# Substitutions in a nanobody against a Bacteroidota DUF4286 protein

The surface this nanobody covered on its target, a DUF4286 domain-containing protein from Bacteroidota, was mostly helical. Acidic side chains lay among hydrophobic ones along the helical stretch, and a neighbouring strand added an aromatic edge.

Target sequence: MYLQNVTFNIDTQAEVEFLSWMKTQHIPEIMATGLPTNFKILKLLTEVHNGGSTYSFQYAFETKQHYDIYEAIHFDGLIAKVDARYKGKYVFFASLLQEMDV

Starting nanobody: QWQLVESGGGLVQAGGSLRLSCTASGFTVSSYHMGWYRQTAGNEREWVAYILTSGIISYADSVKGRFTISRDNAKNTVYLQMNSLKPEDTAVYYCAAKKKRILPNGVQKTYWGQGTPVTVSS

Folding the sequences together gives this model.
Amino acid sequence: MYLQNVTFNIDTQAEVEFLSWMKTQHIPEIMATGLPTNFKILKLLTEVHNGGSTYSFQYAFETKQHYDIYEAIHFDGLIAKVDARYKGKYVFFASLLQEMDV
Amino acid sequence: QWQLVESGGGLVQAGGSLRLSCTASGFTVSSYHMGWYRQTAGNEREWVAYILTSGIISYADSVKGRFTISRDNAKNTVYLQMNSLKPEDTAVYYCAAKKKRILPNGVQKTYWGQGTPVTVSS
């Protein structure tokens, strides 16, 4: 199983509205691509405060190929929608992780 | 310097076929994710088909089984074979090129052609 982790730091003044928009609009649009199978929203609790809050948005992909298609076709357009709404109020970092057997 | 030129659009009856071509200059099509989008008036561009640098191909659900994307590296050209056309396929079709993502915190720029109109009459 592959996990795309998208970390956002969002200005505290926009935080409540950002989470609402993510849950009601943006994440549904991501899931509607049919490529991620699942998602999680995690808040970072161990950060140094700098006027923002940090959230991890994690999207599960069954195969590397599903992720590669999603990243190539959809990811940039979906991030551009975040930028259109929250420009100047956020930064992000995306990484791909593989779940290792234990 | 970099250019994508589409051709092959036109008017066709429902059930008919068209082949779109997209020829690149200034870069090599095999080094980019190459794709086709389409757009109707007042709407955002929607993706139709992609061929990734790795050779992986993907289609939008609305065109699966009817459209075929291919790449001819010798001609530096990407094709979209459109069969069993429907009136809802009427749109301006755009060729797109996008580099493989390298940076974790950026948006990759998409390079666009000028578009080729396709009209499917009923």

Residues are numbered sequentially along each chain, not by an antibody scheme. The binder's CDR1 and CDR2 loops, together with framework residue W47, covered the target from Q65 to H74. Its CDR3 loop crossed the target's acidic E71 and D76 and reached the strand at F93 and A94.

All structures and binding outcomes here were predicted, not measured. Each design made substitutions in the current lead, initially the starting nanobody, and was compared with it.

## R101V + N105L

In CDR3, R101 formed salt bridges with target E71 and D76 and lay against F75, while N105 grazed target F92. The variant's affinity was estimated to be far lower than that of the current lead. It had no reliable modelled placement on the target. Losing the salt bridges was a plausible cause, although the two substitutions were not separated.

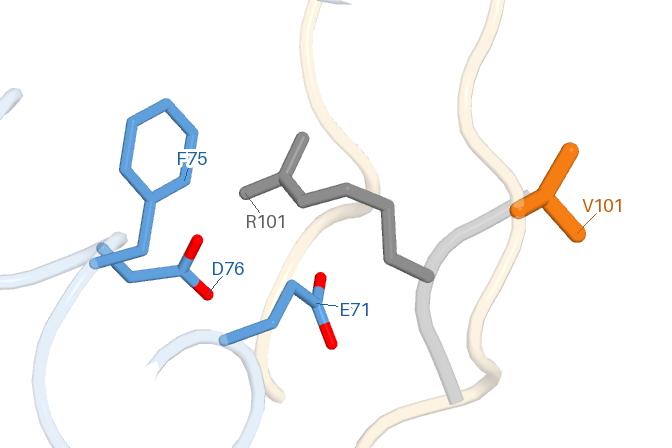
R101V beside target E71, F75 and D76, with the old side chain gray, the new one orange and target residues blue. The close-ups each come from a single predicted structure, whose polar contacts are dashed; some don't hold up in repeat predictions, and the text doesn't count them.

## V107I

V107, also in CDR3, rested on target D76 and I79. With isoleucine there, binding was expected to rise, and V107I was carried forward. The new side chain kept both contacts and reached target A80 and D83. One extra carbon probably let it bury more of the helix while preserving valine's branched shape.

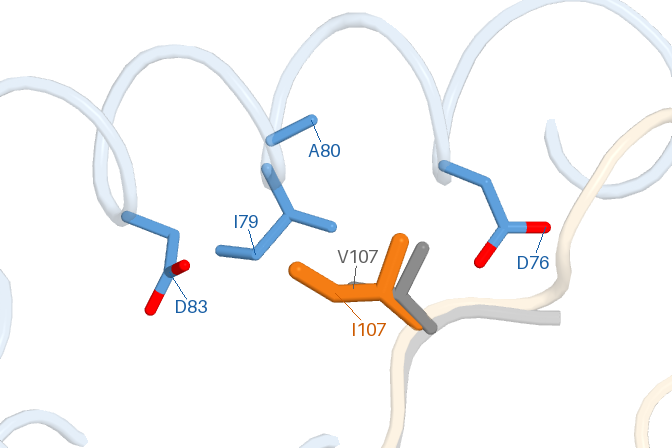
V107I with target D76, I79, A80 and D83.

## R101L

In the current lead, R101 lay against target E71 and F75 and paired with D76. Leucine in its place likely lost on binding by a wide margin. No dependable complex emerged. Leucine offers hydrophobic surface but lacks arginine's reach and charge, suggesting that this acidic patch needed more than nonpolar contact.

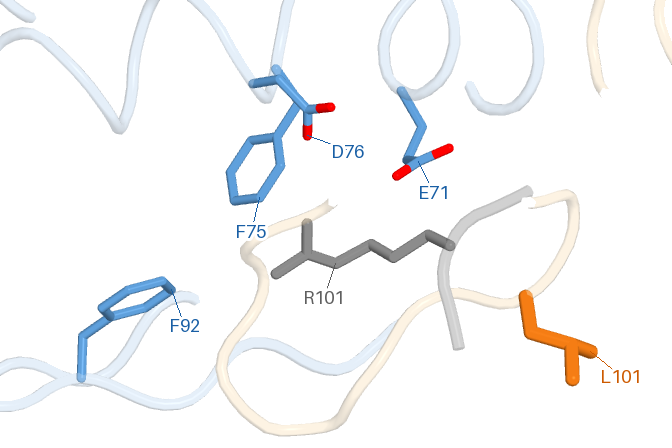
R101L with target E71, F75, D76 and F92.

## K98M + Q108K

Both CDR3 residues met target D76, K98 through a salt bridge and Q108 through packing and a backbone hydrogen bond. K98 also hydrogen-bonded to the backbone of target A72. The variant was predicted to bind far worse, and its position on the target was uncertain. Methionine cannot reproduce lysine's polar interactions, and a new charge at 108 apparently did not compensate, though either substitution could have done the damage.

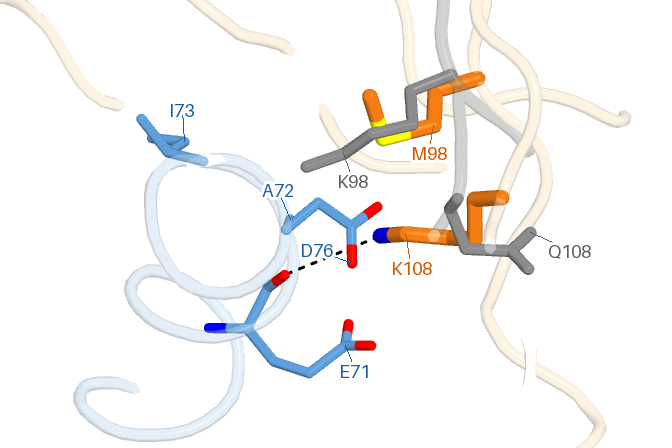
K98M and Q108K with target E71, A72, I73 and D76.

## N105I + I107V

N105 skimmed target F92, while I107 spanned target D76, I79, A80 and D83. The prediction put this design behind the current lead. I105 gained contact with target F93, but V107 gave up A80 and D83, and binder K98 stopped packing against target A72. Undoing the earlier gain at 107 probably contributed.

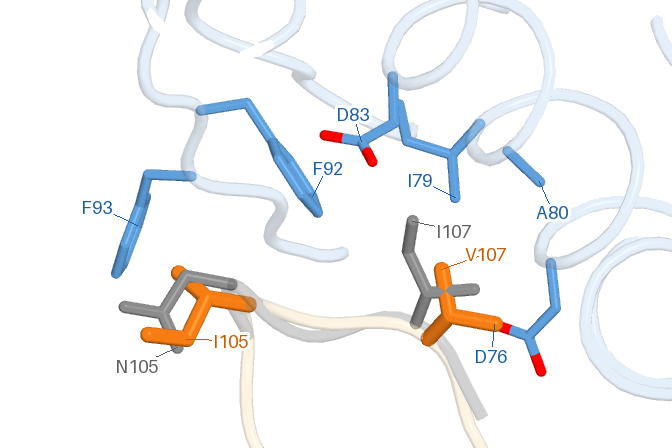
N105I and I107V with target D76, I79, A80, D83, F92 and F93.

## Y50V + G106Y

Y50 in CDR2 leaned on target I73, and G106 in CDR3 brushed target D76 and F92. Estimated affinity stayed close to that of the current lead, and neither substitution was kept. V50 still met target I73, while Y106 remained peripheral. Binder K98 gained a hydrogen bond to the target's E71 backbone and I107 reached target F92, but W47 lost target H74. These changes may have offset one another.

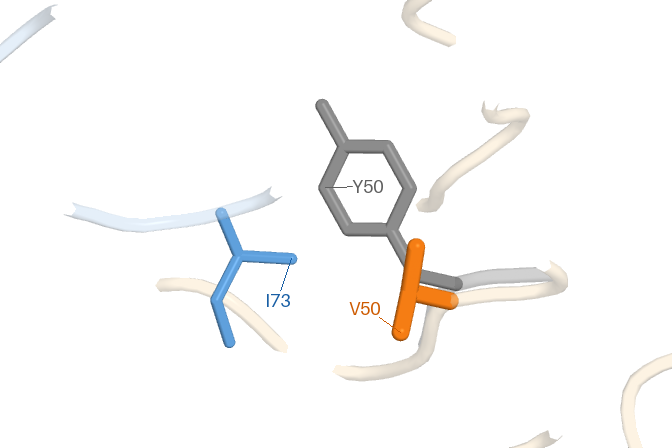
Y50V with target I73.

## G106V + T110L

G106 had only glancing contact with target D76 and F92, and T110, further along CDR3, had no consistent partner. Binding was expected to rise, and both substitutions were carried forward. Neither new side chain added a contact, but binder I107 now packed against target F92. An indirect effect on loop shape was possible, with no way to credit either substitution alone.

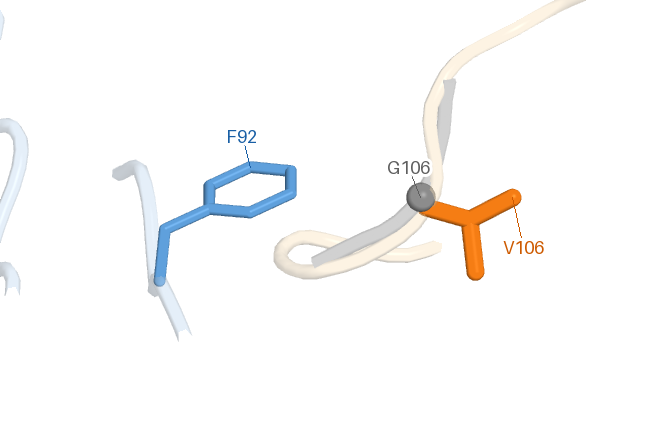
G106V with target F92.

## L52H

L52 in CDR2 sat against target D68 and A72. Against the current lead, histidine likely lost heavily on binding. H52 retained only target D68; binder Y50 picked up target A72, and W47 lost target H74. A flat, polar ring probably fitted the surface around the alanine less well than leucine had.

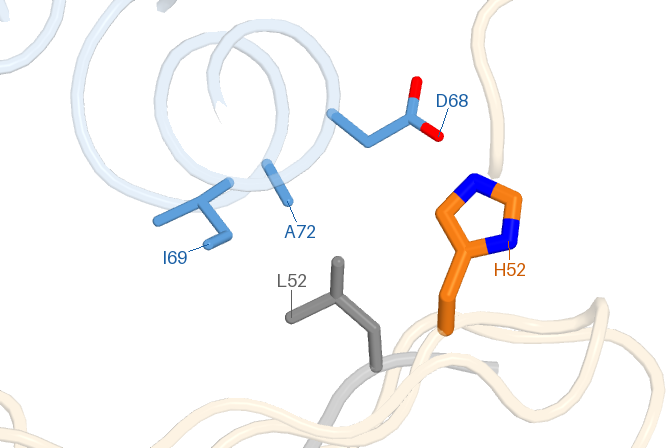
L52H with target D68, I69 and A72.

## S58L

S58 in CDR2 made marginal contact with target I69 and I73. With leucine, the modelled interface bound far worse. L58 packed against both isoleucines, yet binder W47, L52 and I56 lost target H74, D68 and Q65, respectively. The larger side chain may have acted as a wedge, gaining local contact while lifting its neighbours away.

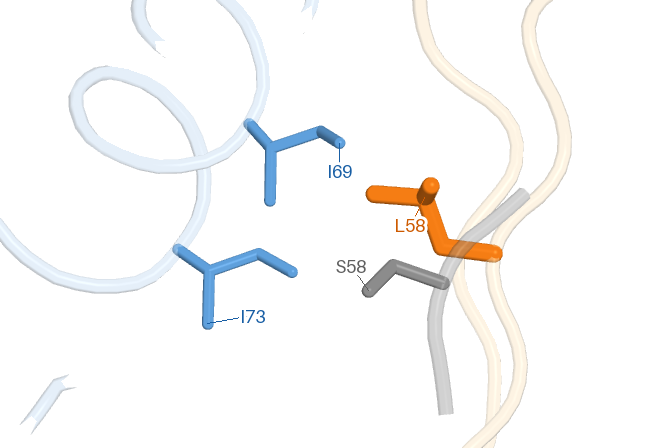
S58L with target I69 and I73.

## N105R

N105 sat at the fringe of the interface, just reaching target F92. The arginine variant was expected to come out behind the current lead if tested. R105 packed against target F93, so the contacts did not explain the decline.

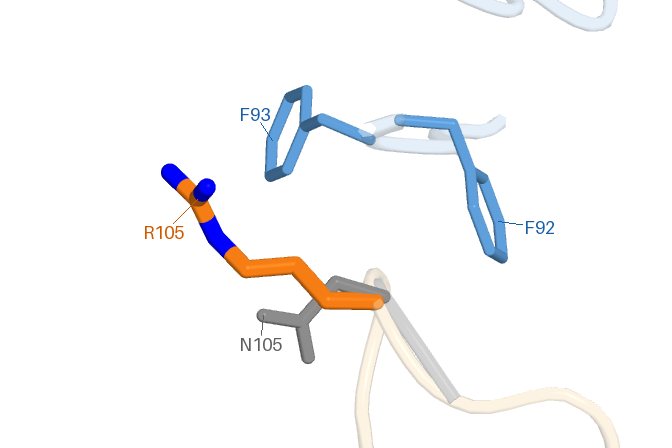
N105R with target F92 and F93.

## S58A

S58 still only brushed target I69 and I73. The alanine variant's affinity was estimated to be higher than that of the current lead, and S58A was kept. A58 settled against target I69 without the losses seen with leucine. This hydrophobic spot seemed to suit a side chain that was both nonpolar and small.

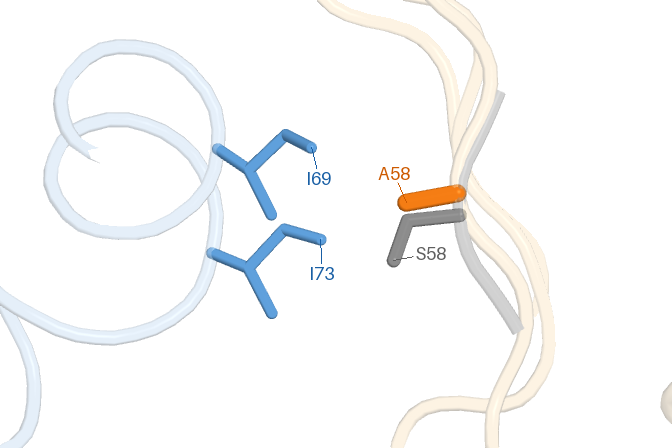
S58A with target I69 and I73.

## Q108H

Q108 packed against target D76 and hydrogen-bonded to it through the binder backbone. For histidine, binding was expected to fall. The hydrogen bond survived, but the packing disappeared. The rigid ring perhaps could not lie along the aspartate as flexible glutamine had.

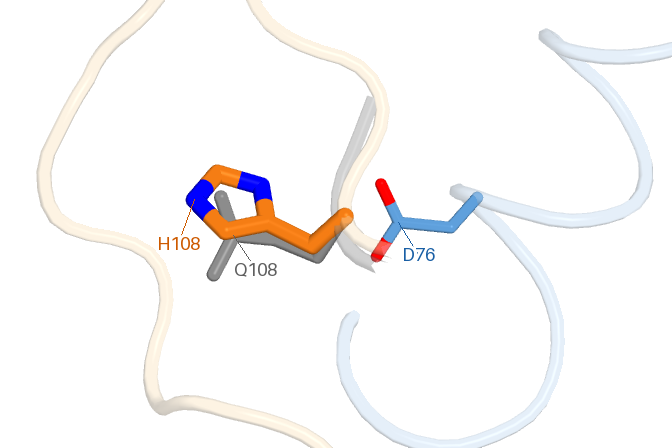
Q108H with target D76.

## R101N + P104I

R101 bridged target E71 and D76 and touched F75. P104, in the same loop, rested on target F93 and shared a backbone hydrogen bond with A94. This pair likely lost on binding by a large margin.

N101 hydrogen-bonded to both target acids but lost the salt bridges and the F75 contact. I104 kept the backbone bond and shifted its packing to target F75 and A94, while binder I107 lost target F92. Neutral hydrogen bonds were probably a poor replacement for charge pairing, although removing proline's rigidity may also have mattered.

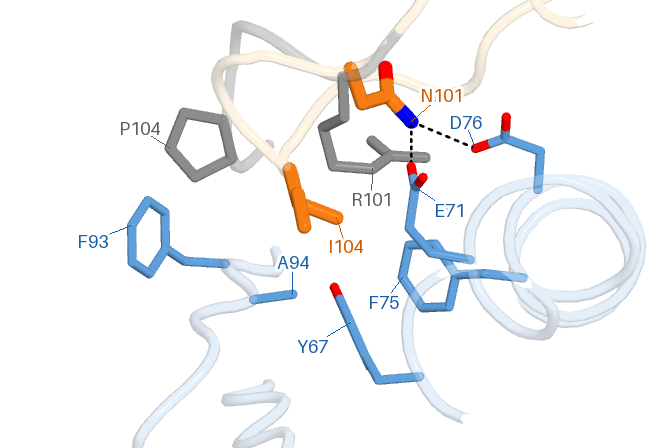
R101N and P104I with target Y67, E71, F75, D76, F93 and A94.

## I102T + Q108L

I102 in CDR3 had no lasting target contact, while Q108 held target D76 through packing and its backbone. The variant was predicted to bind better, and both substitutions joined the current lead. T102 likewise found no steady partner, and L108 kept both interactions, so the contacts left the gain unexplained. Leucine may have packed more snugly, or threonine may have suited a position away from the target.

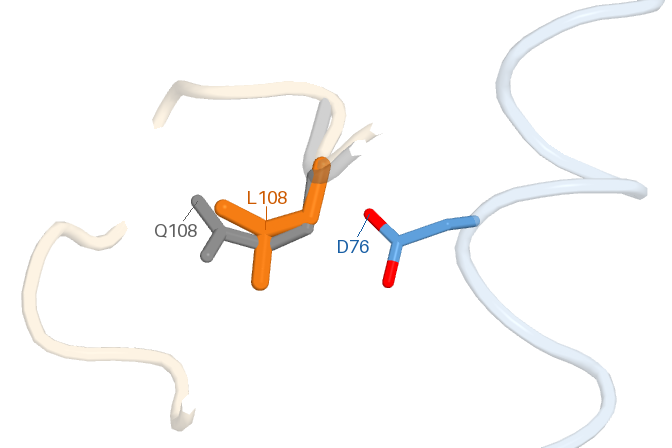
Q108L with target D76.

## L108N

L108 lay against target D76 and bonded to it through the backbone. In a test, asparagine would be expected to trail the current lead. N108 kept the hydrogen bond but lost the packing, and binder K98 lost its bond to the target's E71 backbone. As with histidine, the result suggested that side-chain contact mattered here.

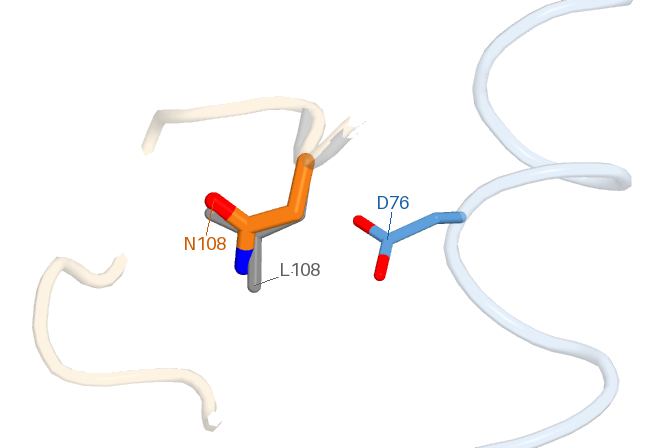
L108N with target D76.

## R101Y

R101 still paired with target E71 and D76 and rested on F75. With tyrosine, estimated affinity was far below that of the current lead. No trustworthy bound arrangement was found. Aromatic bulk and a hydroxyl apparently could not replace a long, positively charged side chain, consistent with the other variants at this position.

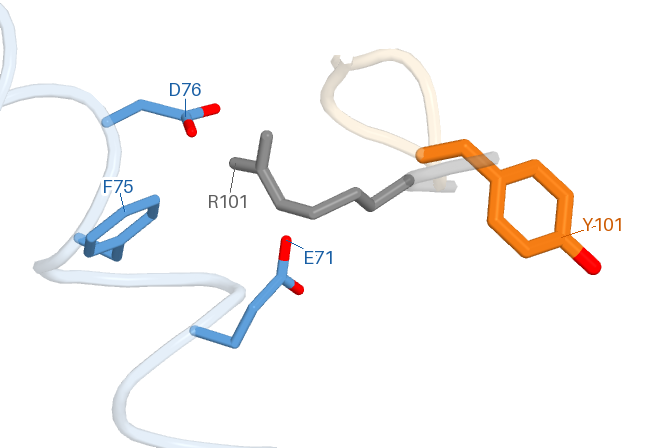
R101Y with target E71, F75 and D76.

## N105G

N105 again made only light contact with target F92. For glycine, binding was expected to fall. G105 grazed the same residue, so the contacts offered no explanation. Since both arginine and glycine fared worse, asparagine may have helped shape the loop.

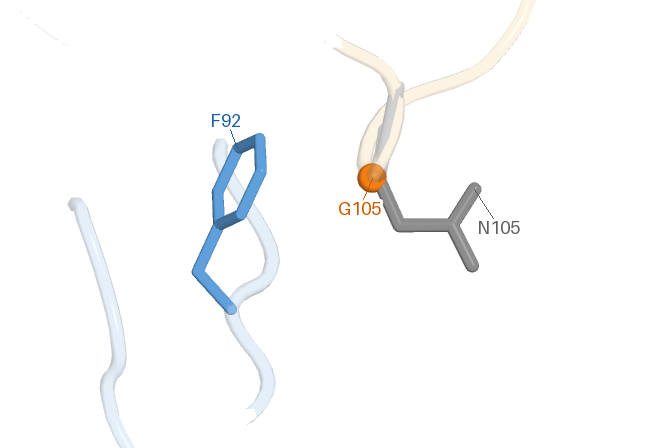
N105G with target F92.

## The final design and the target's preferences

The best design overall combined S58A + I102T + G106V + V107I + Q108L + T110L. It was predicted to bind far better than the starting nanobody, with a confidently modelled interface.

Final nanobody: QWQLVESGGGLVQAGGSLRLSCTASGFTVSSYHMGWYRQTAGNEREWVAYILTSGIIAYADSVKGRFTISRDNAKNTVYLQMNSLKPEDTAVYYCAAKKKRTLPNVILKLYWGQGTPVTVSS

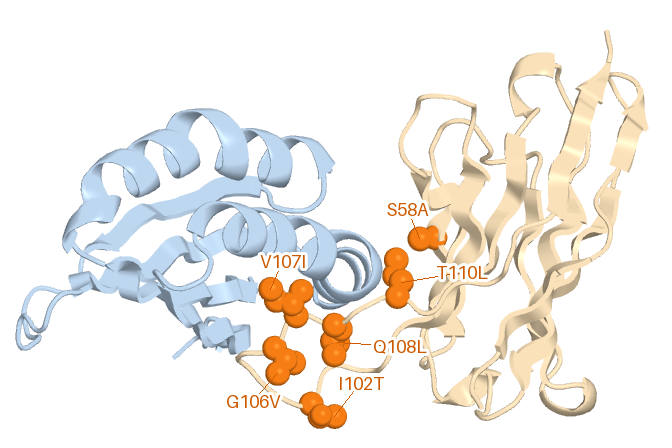
The whole final complex, with the target pale blue, the binder pale orange and side chains that differ from the start as orange spheres.

The predictions favored positive charge facing target E71 and D76. Binder R101 was the clearest case, and K98 probably shared that role, though it was never changed alone. Around this centre, they favored nonpolar binder side chains sized to their sites: leucine at 52 against target A72, alanine at 58 against target I69, and isoleucine at 107 along the helix from target D76 to D83. At binder position 108, leucine or glutamine preserved packing on target D76, while binder P104 met the target's strand and N105 fared best unchanged.

The changes they disfavored were an uncharged residue at 101, histidine at 52, bulk at 58, shortening 107 to valine, and side chains at 108 that gave up packing. Extra contact alone did not ensure better predicted binding, especially when neighbouring contacts were lost in exchange.